# Minibinder design against a betaproteobacterial DUF4390 protein

The target is a DUF4390 domain-containing protein from Betaproteobacteria, with this sequence: MGLFLCSSIFAADNNLTIKNAEINSQFEAYFLNADFDLSFSEDLDEAIRKGIPINFIVEFELKKPRKYWFDEEVAKKSKEILLSYHALSRQFTLTESDNRLIAFDNLTQAKNELKKIKNWRIFDKSQIDDTDKYLAYLQVKLDQTKLPKQLQVDITTNQEWQLTSKQFQWMFVNKK

The starting design is a 63-residue minibinder: SSLDRLIRALEEYAAEKLSRKNAVPPDSPEGALERQYLALQYAGIKDLIKKLMRKRARRRRQQ

This is the structural model for those sequences.
């Protein structure tokens, strides 16, 4: 009775969690880097391997808090990432909304790339005041509205296709 | 059930792929390749449906 491995009975669940996010400046612009934890349920994993295309949307917002009014939206940016399997080439691809495409021999490699946002230009220095503090928000989710139309029925009740991170929130302070 | 609805949705998706394949003329290299691509997509969806049907059968026996 001394070995305790009861957690091993959990089925693999969909998980998408933002681990960290940071904003760095280069020249006239600010860039986002972030890391996620990502796992697919067995059903979602199999669906992808069988050719069901999955679209992810990355949403960033920058807001300036106002004491007596609604927060000011300073910047809002999104990008889409299509994960698909191509049976003729037997490759998984990530296609970003700017038409950047990366191919992988297996799903694990594609997931490892999907877990990272690298140097994503999110706003310009002209959009902020150097002396102000801002609230930054990041979220990543499976975009169920981009599934094949036949699969969009009852999205709100279909937990097997739900993959959404909690909104990751932090204070952005321009260090200059 | 939600599994029943998913299986029906995938059957409709598979049927669309087959219909599109049958509508592509096979008498050019481009058409033949497109038909092959659609056929592979159809086969993949059918395999997924088979897996989900086995899952549904297991759940029904456990009730």
């Amino acid at each position: 009775m001394g070995l305790f491995l009861c957690s091993s009975i959990f089925a693999a669940d969909n998980n998408l969690t933002i681990k960290n996010a940071e904003i760095n400046s280069q020249f006239e612009a600010y860039f986002l880097n972030a890391d996620f934890d990502l796992s697919f349920s067995e059903d979602l994993d199999e669906a992808i391997r069988k050719g069901i295309p999955i679209n992810f949307i990355v949403e960033f917002e920058l807001k300036k808090p106002r004491k007596y009014w609604f927060d000011e939206e300073v910047a809002k940016k999104s990008k889409e990432i299509l994960l698909s399997y191509h049976a003729l080439s037997r490759q998984f691809t990530l296609t970003e909304s700017d038409n950047r495409l990366i191919a992988f021999d297996n799903l694990t490699q594609a997931k490892n790339e999907l877990k990272k946002i690298k140097n994503w230009r999110i706003f310009d220095k002209s959009q902020i005041d150097d002396t102000d503090k801002y609230l930054a928000y990041l979220q990543v989710k499976l975009d169920q509205t981009k599934l094949p139309k036949q699969l969009q029925v009852d999205i709100t009740t279909n937990q097997e296709w739900q993959l959404t991170s909690k909104q990751f929130q932090w204070m952005f302070v321009n260090k200059k | 059930s939600s599994l029943d609805r998913l299986i029906r949705a995938l059957e409709e998706y598979a049927a669309e792929k087959l219909s599109r394949k049958n509508a592509v003329p096979p008498d050019s290299p481009e058409g033949a390749l497109e038909r092959q691509y659609l056929a592979l997509q159809y086969a993949g969806i059918k395999d997924l449906i088979k897996k989900l049907m086995r899952k549904r059968a297991r759940r029904r026996r456990q009730q």

The site has three parts. One target helix presents the acidic E42, D43 and E46 along with A47 and K50, and I52 follows in a loop. A strand ending at H86 runs into a loop carrying A87 and L88. The third part extends from P148 through Q150, L151 and D154 to W161. Binder helix 1 lies against this last region, while binder helix 2 spans the H86–L88 loop and the acidic helix.

All structures and effects on binding described here come from computation, and none has been measured. Each variant makes one change to the best design so far and is compared with it.

## Target K50 and the H86–L88 loop

D47R, in binder helix 2, is predicted to weaken binding. The original aspartate lies against target K50 and forms a salt bridge with it. Arginine keeps the contact but cannot make the bridge, and placing one positive charge beside another is a likely source of the penalty. The starting design remains the best so far.

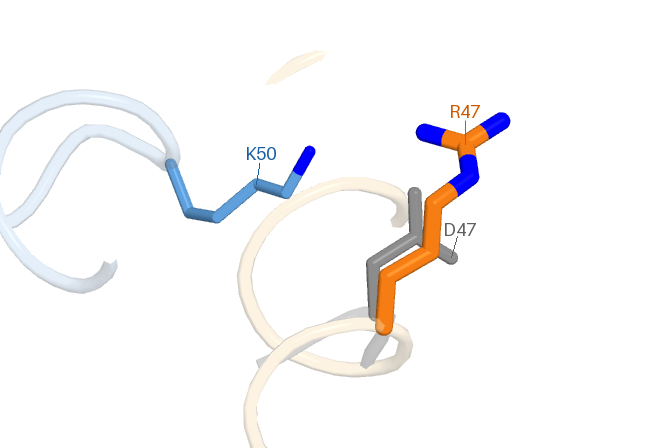
D47R beside target K50, with the old side chain in gray, the new one in orange and the target's residues in blue. In every panel, a dashed line is a polar contact in that particular model; the text follows the consensus of the predictions, so the two can differ.

Y37E, earlier in the same helix, is predicted to strengthen binding. The tyrosine hydrogen-bonds to target H86 and rests on L88. Glutamate touches H86, A87 and L88 and forms hydrogen bonds to the backbone of the latter two. Binder L33 also picks up a contact with target L88, while binder K55 loses its salt bridge to target E160. A carboxylate can accept hydrogen bonds from exposed backbone amides, and a smaller, acidic side chain may suit this loop better than an aromatic ring. Y37E is carried forward.

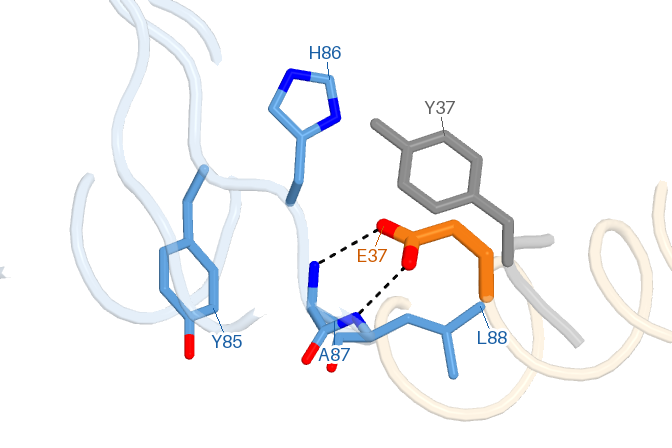
Y37E with target Y85, H86, A87 and L88.

## Contacts with Q150, L88 and E46

E12D, in binder helix 1, scores about level with the best design so far. Both acids lie against target Q150, so that contact tolerates a side chain one carbon shorter. The contact between binder L33 and target L88 disappears at no evident cost. Binder E12 stays.

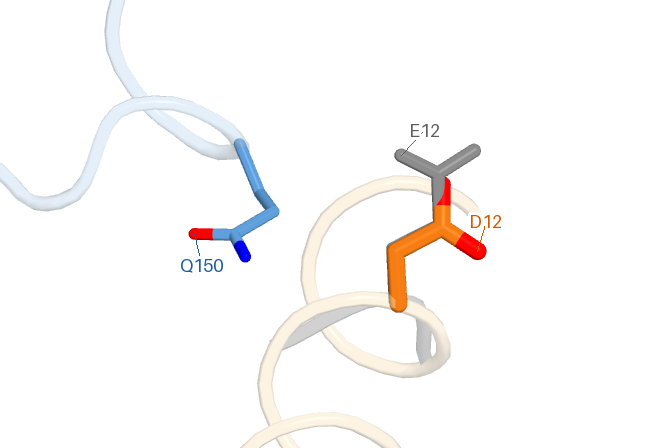
E12D next to target Q150.

L40A is computed to be unfavorable. In binder helix 2, the leucine packs against target A87 and L88, whereas alanine hardly reaches either. The binder L33 contact is lost again, but since E12D tolerates that, the missing hydrophobic packing at position 40 is the more plausible cause. The leucine is retained.

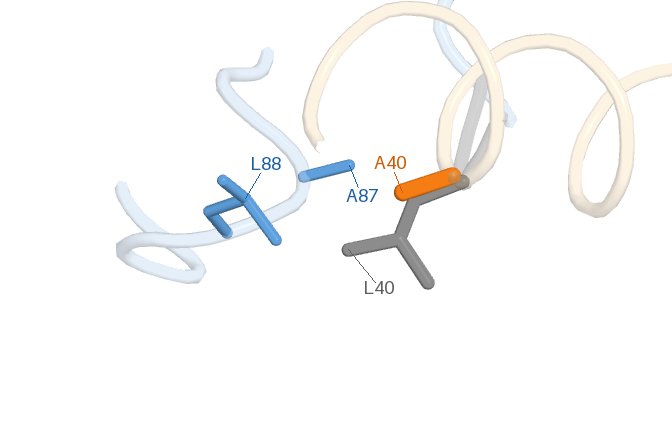
L40A with target A87 and L88.

E12L is predicted to be harmless, though it brings no gain. Leucine rests on target Q150 as glutamate does, and the salt bridge from binder K55 to target E160 returns. With two acids and a hydrophobic residue faring alike, charge seems to matter little at binder position 12. The change is not adopted.

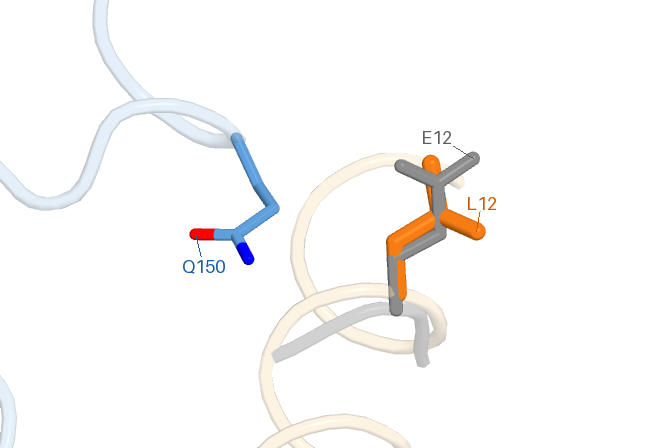
E12L next to target Q150.

For K51R, in binder helix 2, predicted binding is essentially unchanged. In the best design so far, the lysine contacts target E46 and forms a salt bridge with it, and arginine does both as well. Elsewhere, binder R5 stops packing against target D154. The two basic residues appear interchangeable here, and the lysine stays.

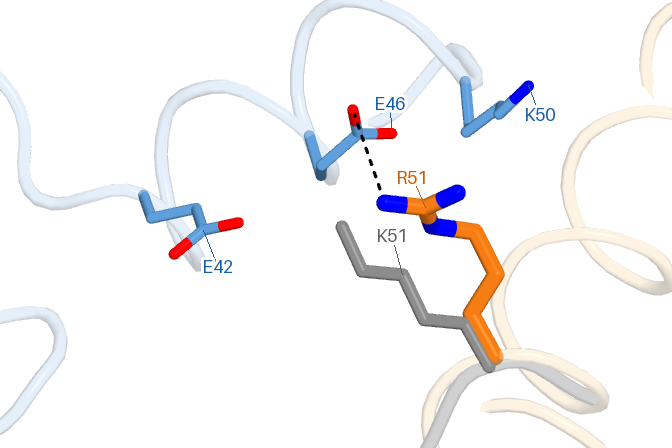
K51R with target E42, E46 and K50.

L40Y gives a poorer predicted binder and is set aside. Tyrosine contacts target A87 and L88 just as leucine does, while binder R5 loses its salt bridge to target D154. The local contacts do not explain the decline, although a rigid ring or its polar hydroxyl could fit this nonpolar spot less well.

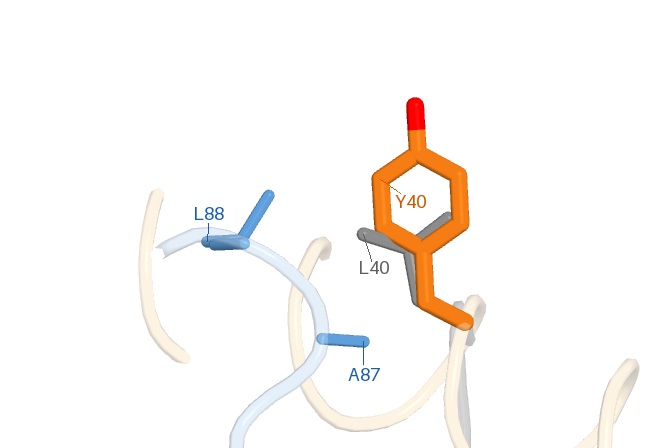
L40Y with target A87 and L88.

L40F also scores below the best design so far. Phenylalanine keeps the contacts with target A87 and L88, and binder L33 loses its own with L88. Because this ring has no hydroxyl, polarity cannot account for both aromatic results. Together with L40A, they suggest that the loop prefers the size and branched shape of leucine, which remains in place.

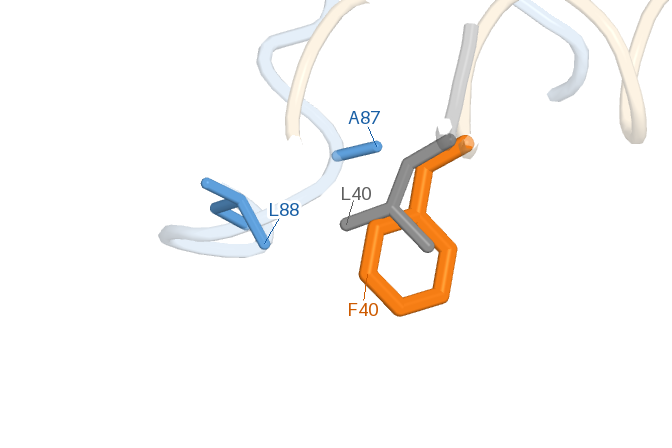
L40F with target A87 and L88.

## Binder helix 2 and the acidic target helix

L52F is predicted to be helpful. The binder's leucine has no consistent contact with the target, but phenylalanine reaches target D43. Binder L48 also gains a contact with target I52, and binder K51 loses its salt bridge to target E46. The ring probably helps by covering more of the target helix, since even an acidic residue offers carbon atoms to pack against. The best design so far now carries Y37E/L52F.

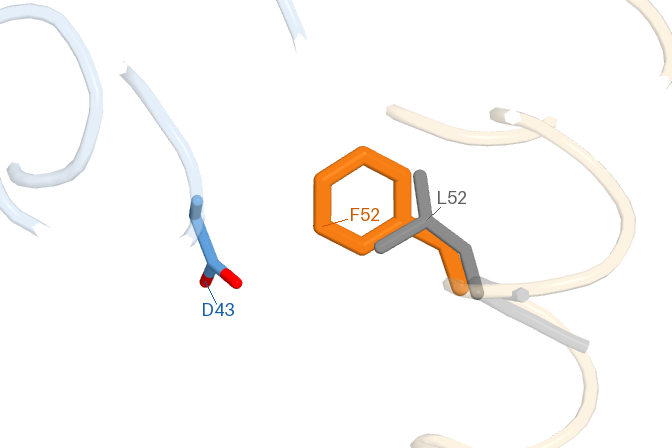
L52F beside target D43.

D47E is computed to be neutral. The binder's aspartate contacts target K50 and forms a salt bridge, whereas the longer glutamate only grazes the lysine. That bridge therefore looks dispensable, which suggests that the penalty for D47R comes more from adding positive charge or bulk than from breaking the ion pair. Binder D47 is kept.

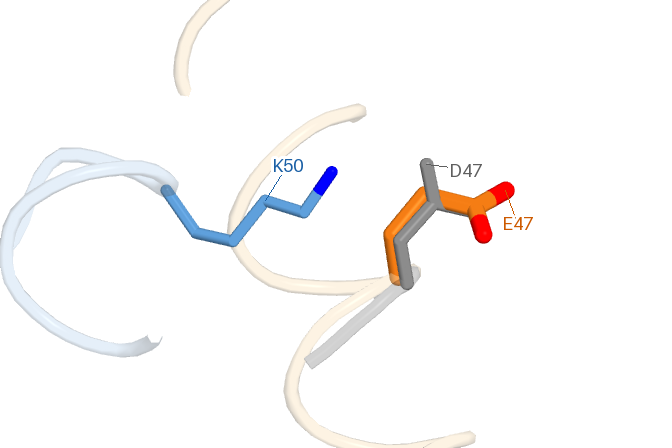
D47E beside target K50.

A39G leaves predicted binding where it was. Neither residue makes a lasting target contact from this position in binder helix 2, though a salt bridge appears between binder R59 and target E160. Glycine generally makes a helix less stable, but no net cost shows here. The alanine stays.

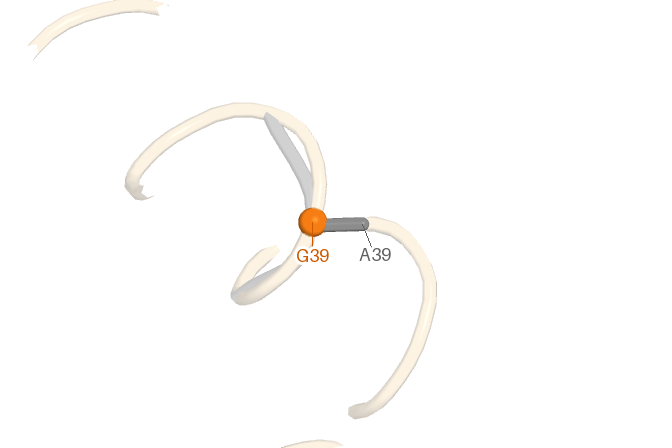
A39G in the binder, with no target residue close enough to be drawn.

## The Q150–D154 region, the loop and D43

A9M, in binder helix 1, is predicted to weaken binding severely and is not kept. Alanine sits against target L151, and methionine extends to Q150 and D154 as well. Binder L10 loses its contact with target L151 while binder Y13 gains one. This rearrangement suggests that the longer side chain disturbs how the helix sits, so its additional contacts may reflect crowding.

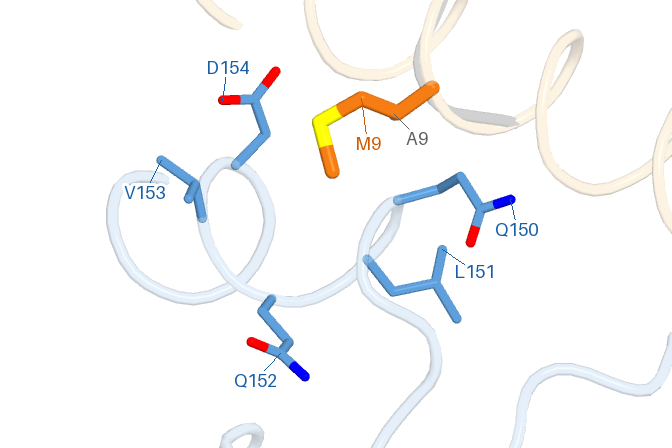
A9M with target Q150, L151, Q152, V153 and D154.

E37D scores about the same as the best design so far. The binder's glutamate touches target H86, A87 and L88 and makes backbone hydrogen bonds, but aspartate retains only a contact with L88. Those hydrogen bonds thus seem unnecessary for the gain from Y37E, which may owe more to negative charge or to removing the tyrosine ring. Binder E37 remains.

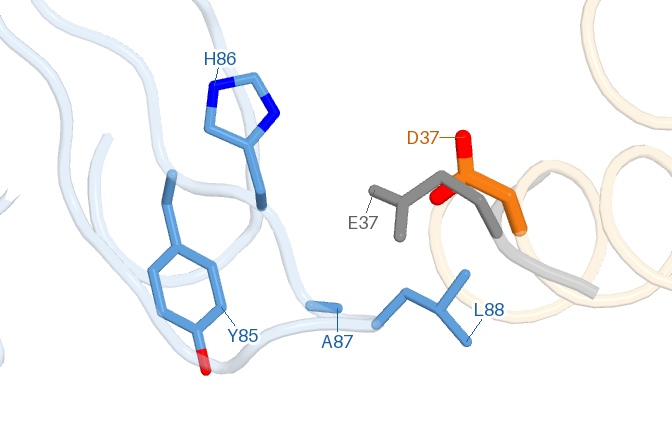
E37D with target Y85, H86, A87 and L88.

E16P is predicted to be harmful. The glutamate in binder helix 1 hydrogen-bonds to target Q150, which proline scarcely touches. Contact with target L151 passes from binder L10 to Y13, and binder E37 no longer packs against target H86 or A87. Proline lacks the amide hydrogen that a helix normally uses, so backbone distortion may add to the loss of the side-chain bond. This variant cannot separate the two effects, and the glutamate stays.

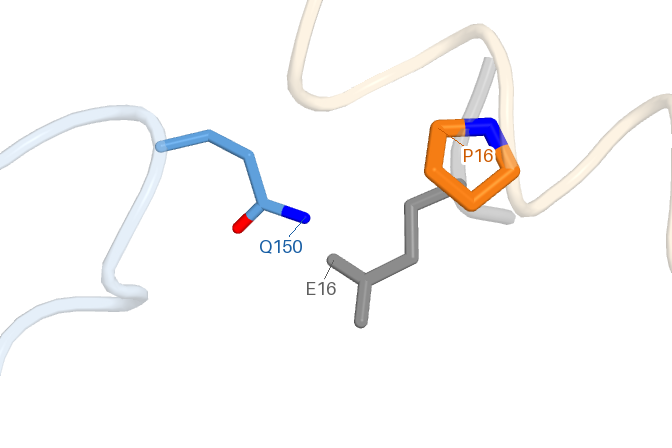
E16P next to target Q150.

A9L scores far below the best design so far. Leucine lies against target Q150 and loses the contact that alanine makes with L151. Two larger hydrophobic residues now carry heavy penalties at binder position 9, which points to a space that is too tight for them. The alanine is retained.

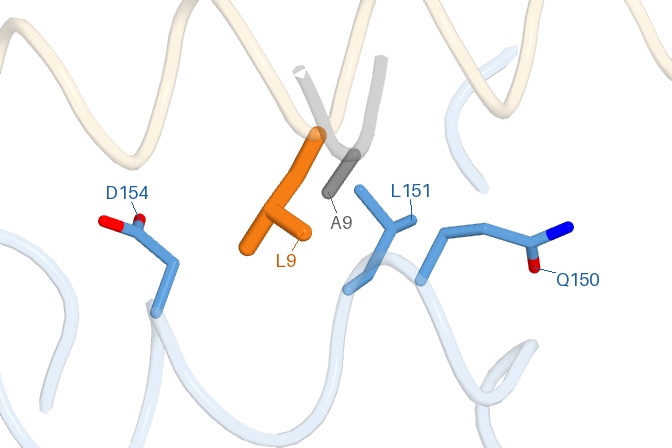
A9L with target Q150, L151 and D154.

K51Y is computed to be favorable. By this stage the binder's lysine contacts target E46 without forming a salt bridge. Tyrosine keeps that contact, packs against target D43 and hydrogen-bonds to it, while binder D47 loses its salt bridge to target K50. A ring with a hydroxyl plausibly suits this acidic surface because it supplies both broad packing and a hydrogen-bond donor. The change is carried forward.

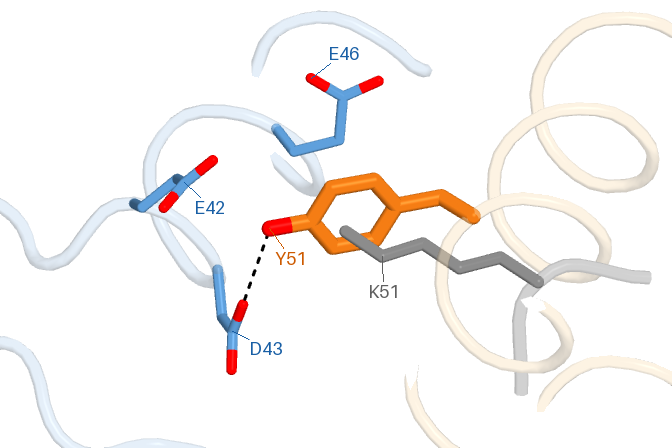
K51Y with target E42, D43 and E46.

## What this target wants from a binder

The best design overall carries Y37E/K51Y/L52F. It is a far better predicted binder than the starting design, and its interface is modelled with confidence.

Its sequence is: SSLDRLIRALEEYAAEKLSRKNAVPPDSPEGALERQELALQYAGIKDLIKYFMRKRARRRRQQ

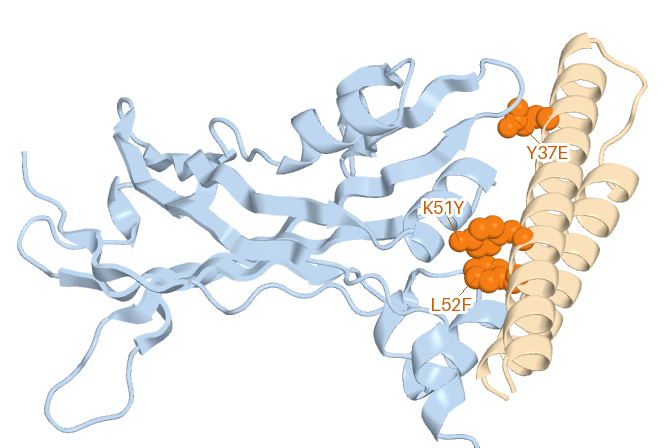
The whole final complex, with the target in pale blue, the binder in pale orange and the side chains that differ from the start as orange spheres.

On binder helix 1, the predictions favor a small residue at position 9 against target L151, where methionine and leucine are the most damaging changes tried. They favor E16, which hydrogen-bonds to target Q150, over proline, while position 12 accepts an acid or leucine. Binder L6, L10 and Y13 pack against target W161, L151 and I52/P148/Q150, respectively, but their alternatives are untested.

At the target's H86–L88 loop, the predictions favor an acid over tyrosine at binder position 37. At position 40 they favor leucine over both alanine and aromatic rings.

Along the acidic target helix, they favor aromatic residues: binder Y51 against target D43 and E46, and binder F52 against D43. Binder L48 and K55, both left unvaried, add hydrophobic packing and a salt bridge to target D43. Near target K50, either acid serves at binder position 47, and arginine is best avoided. Several salt bridges come and go without a predicted penalty, so side-chain fit appears a better guide here than adding ion pairs.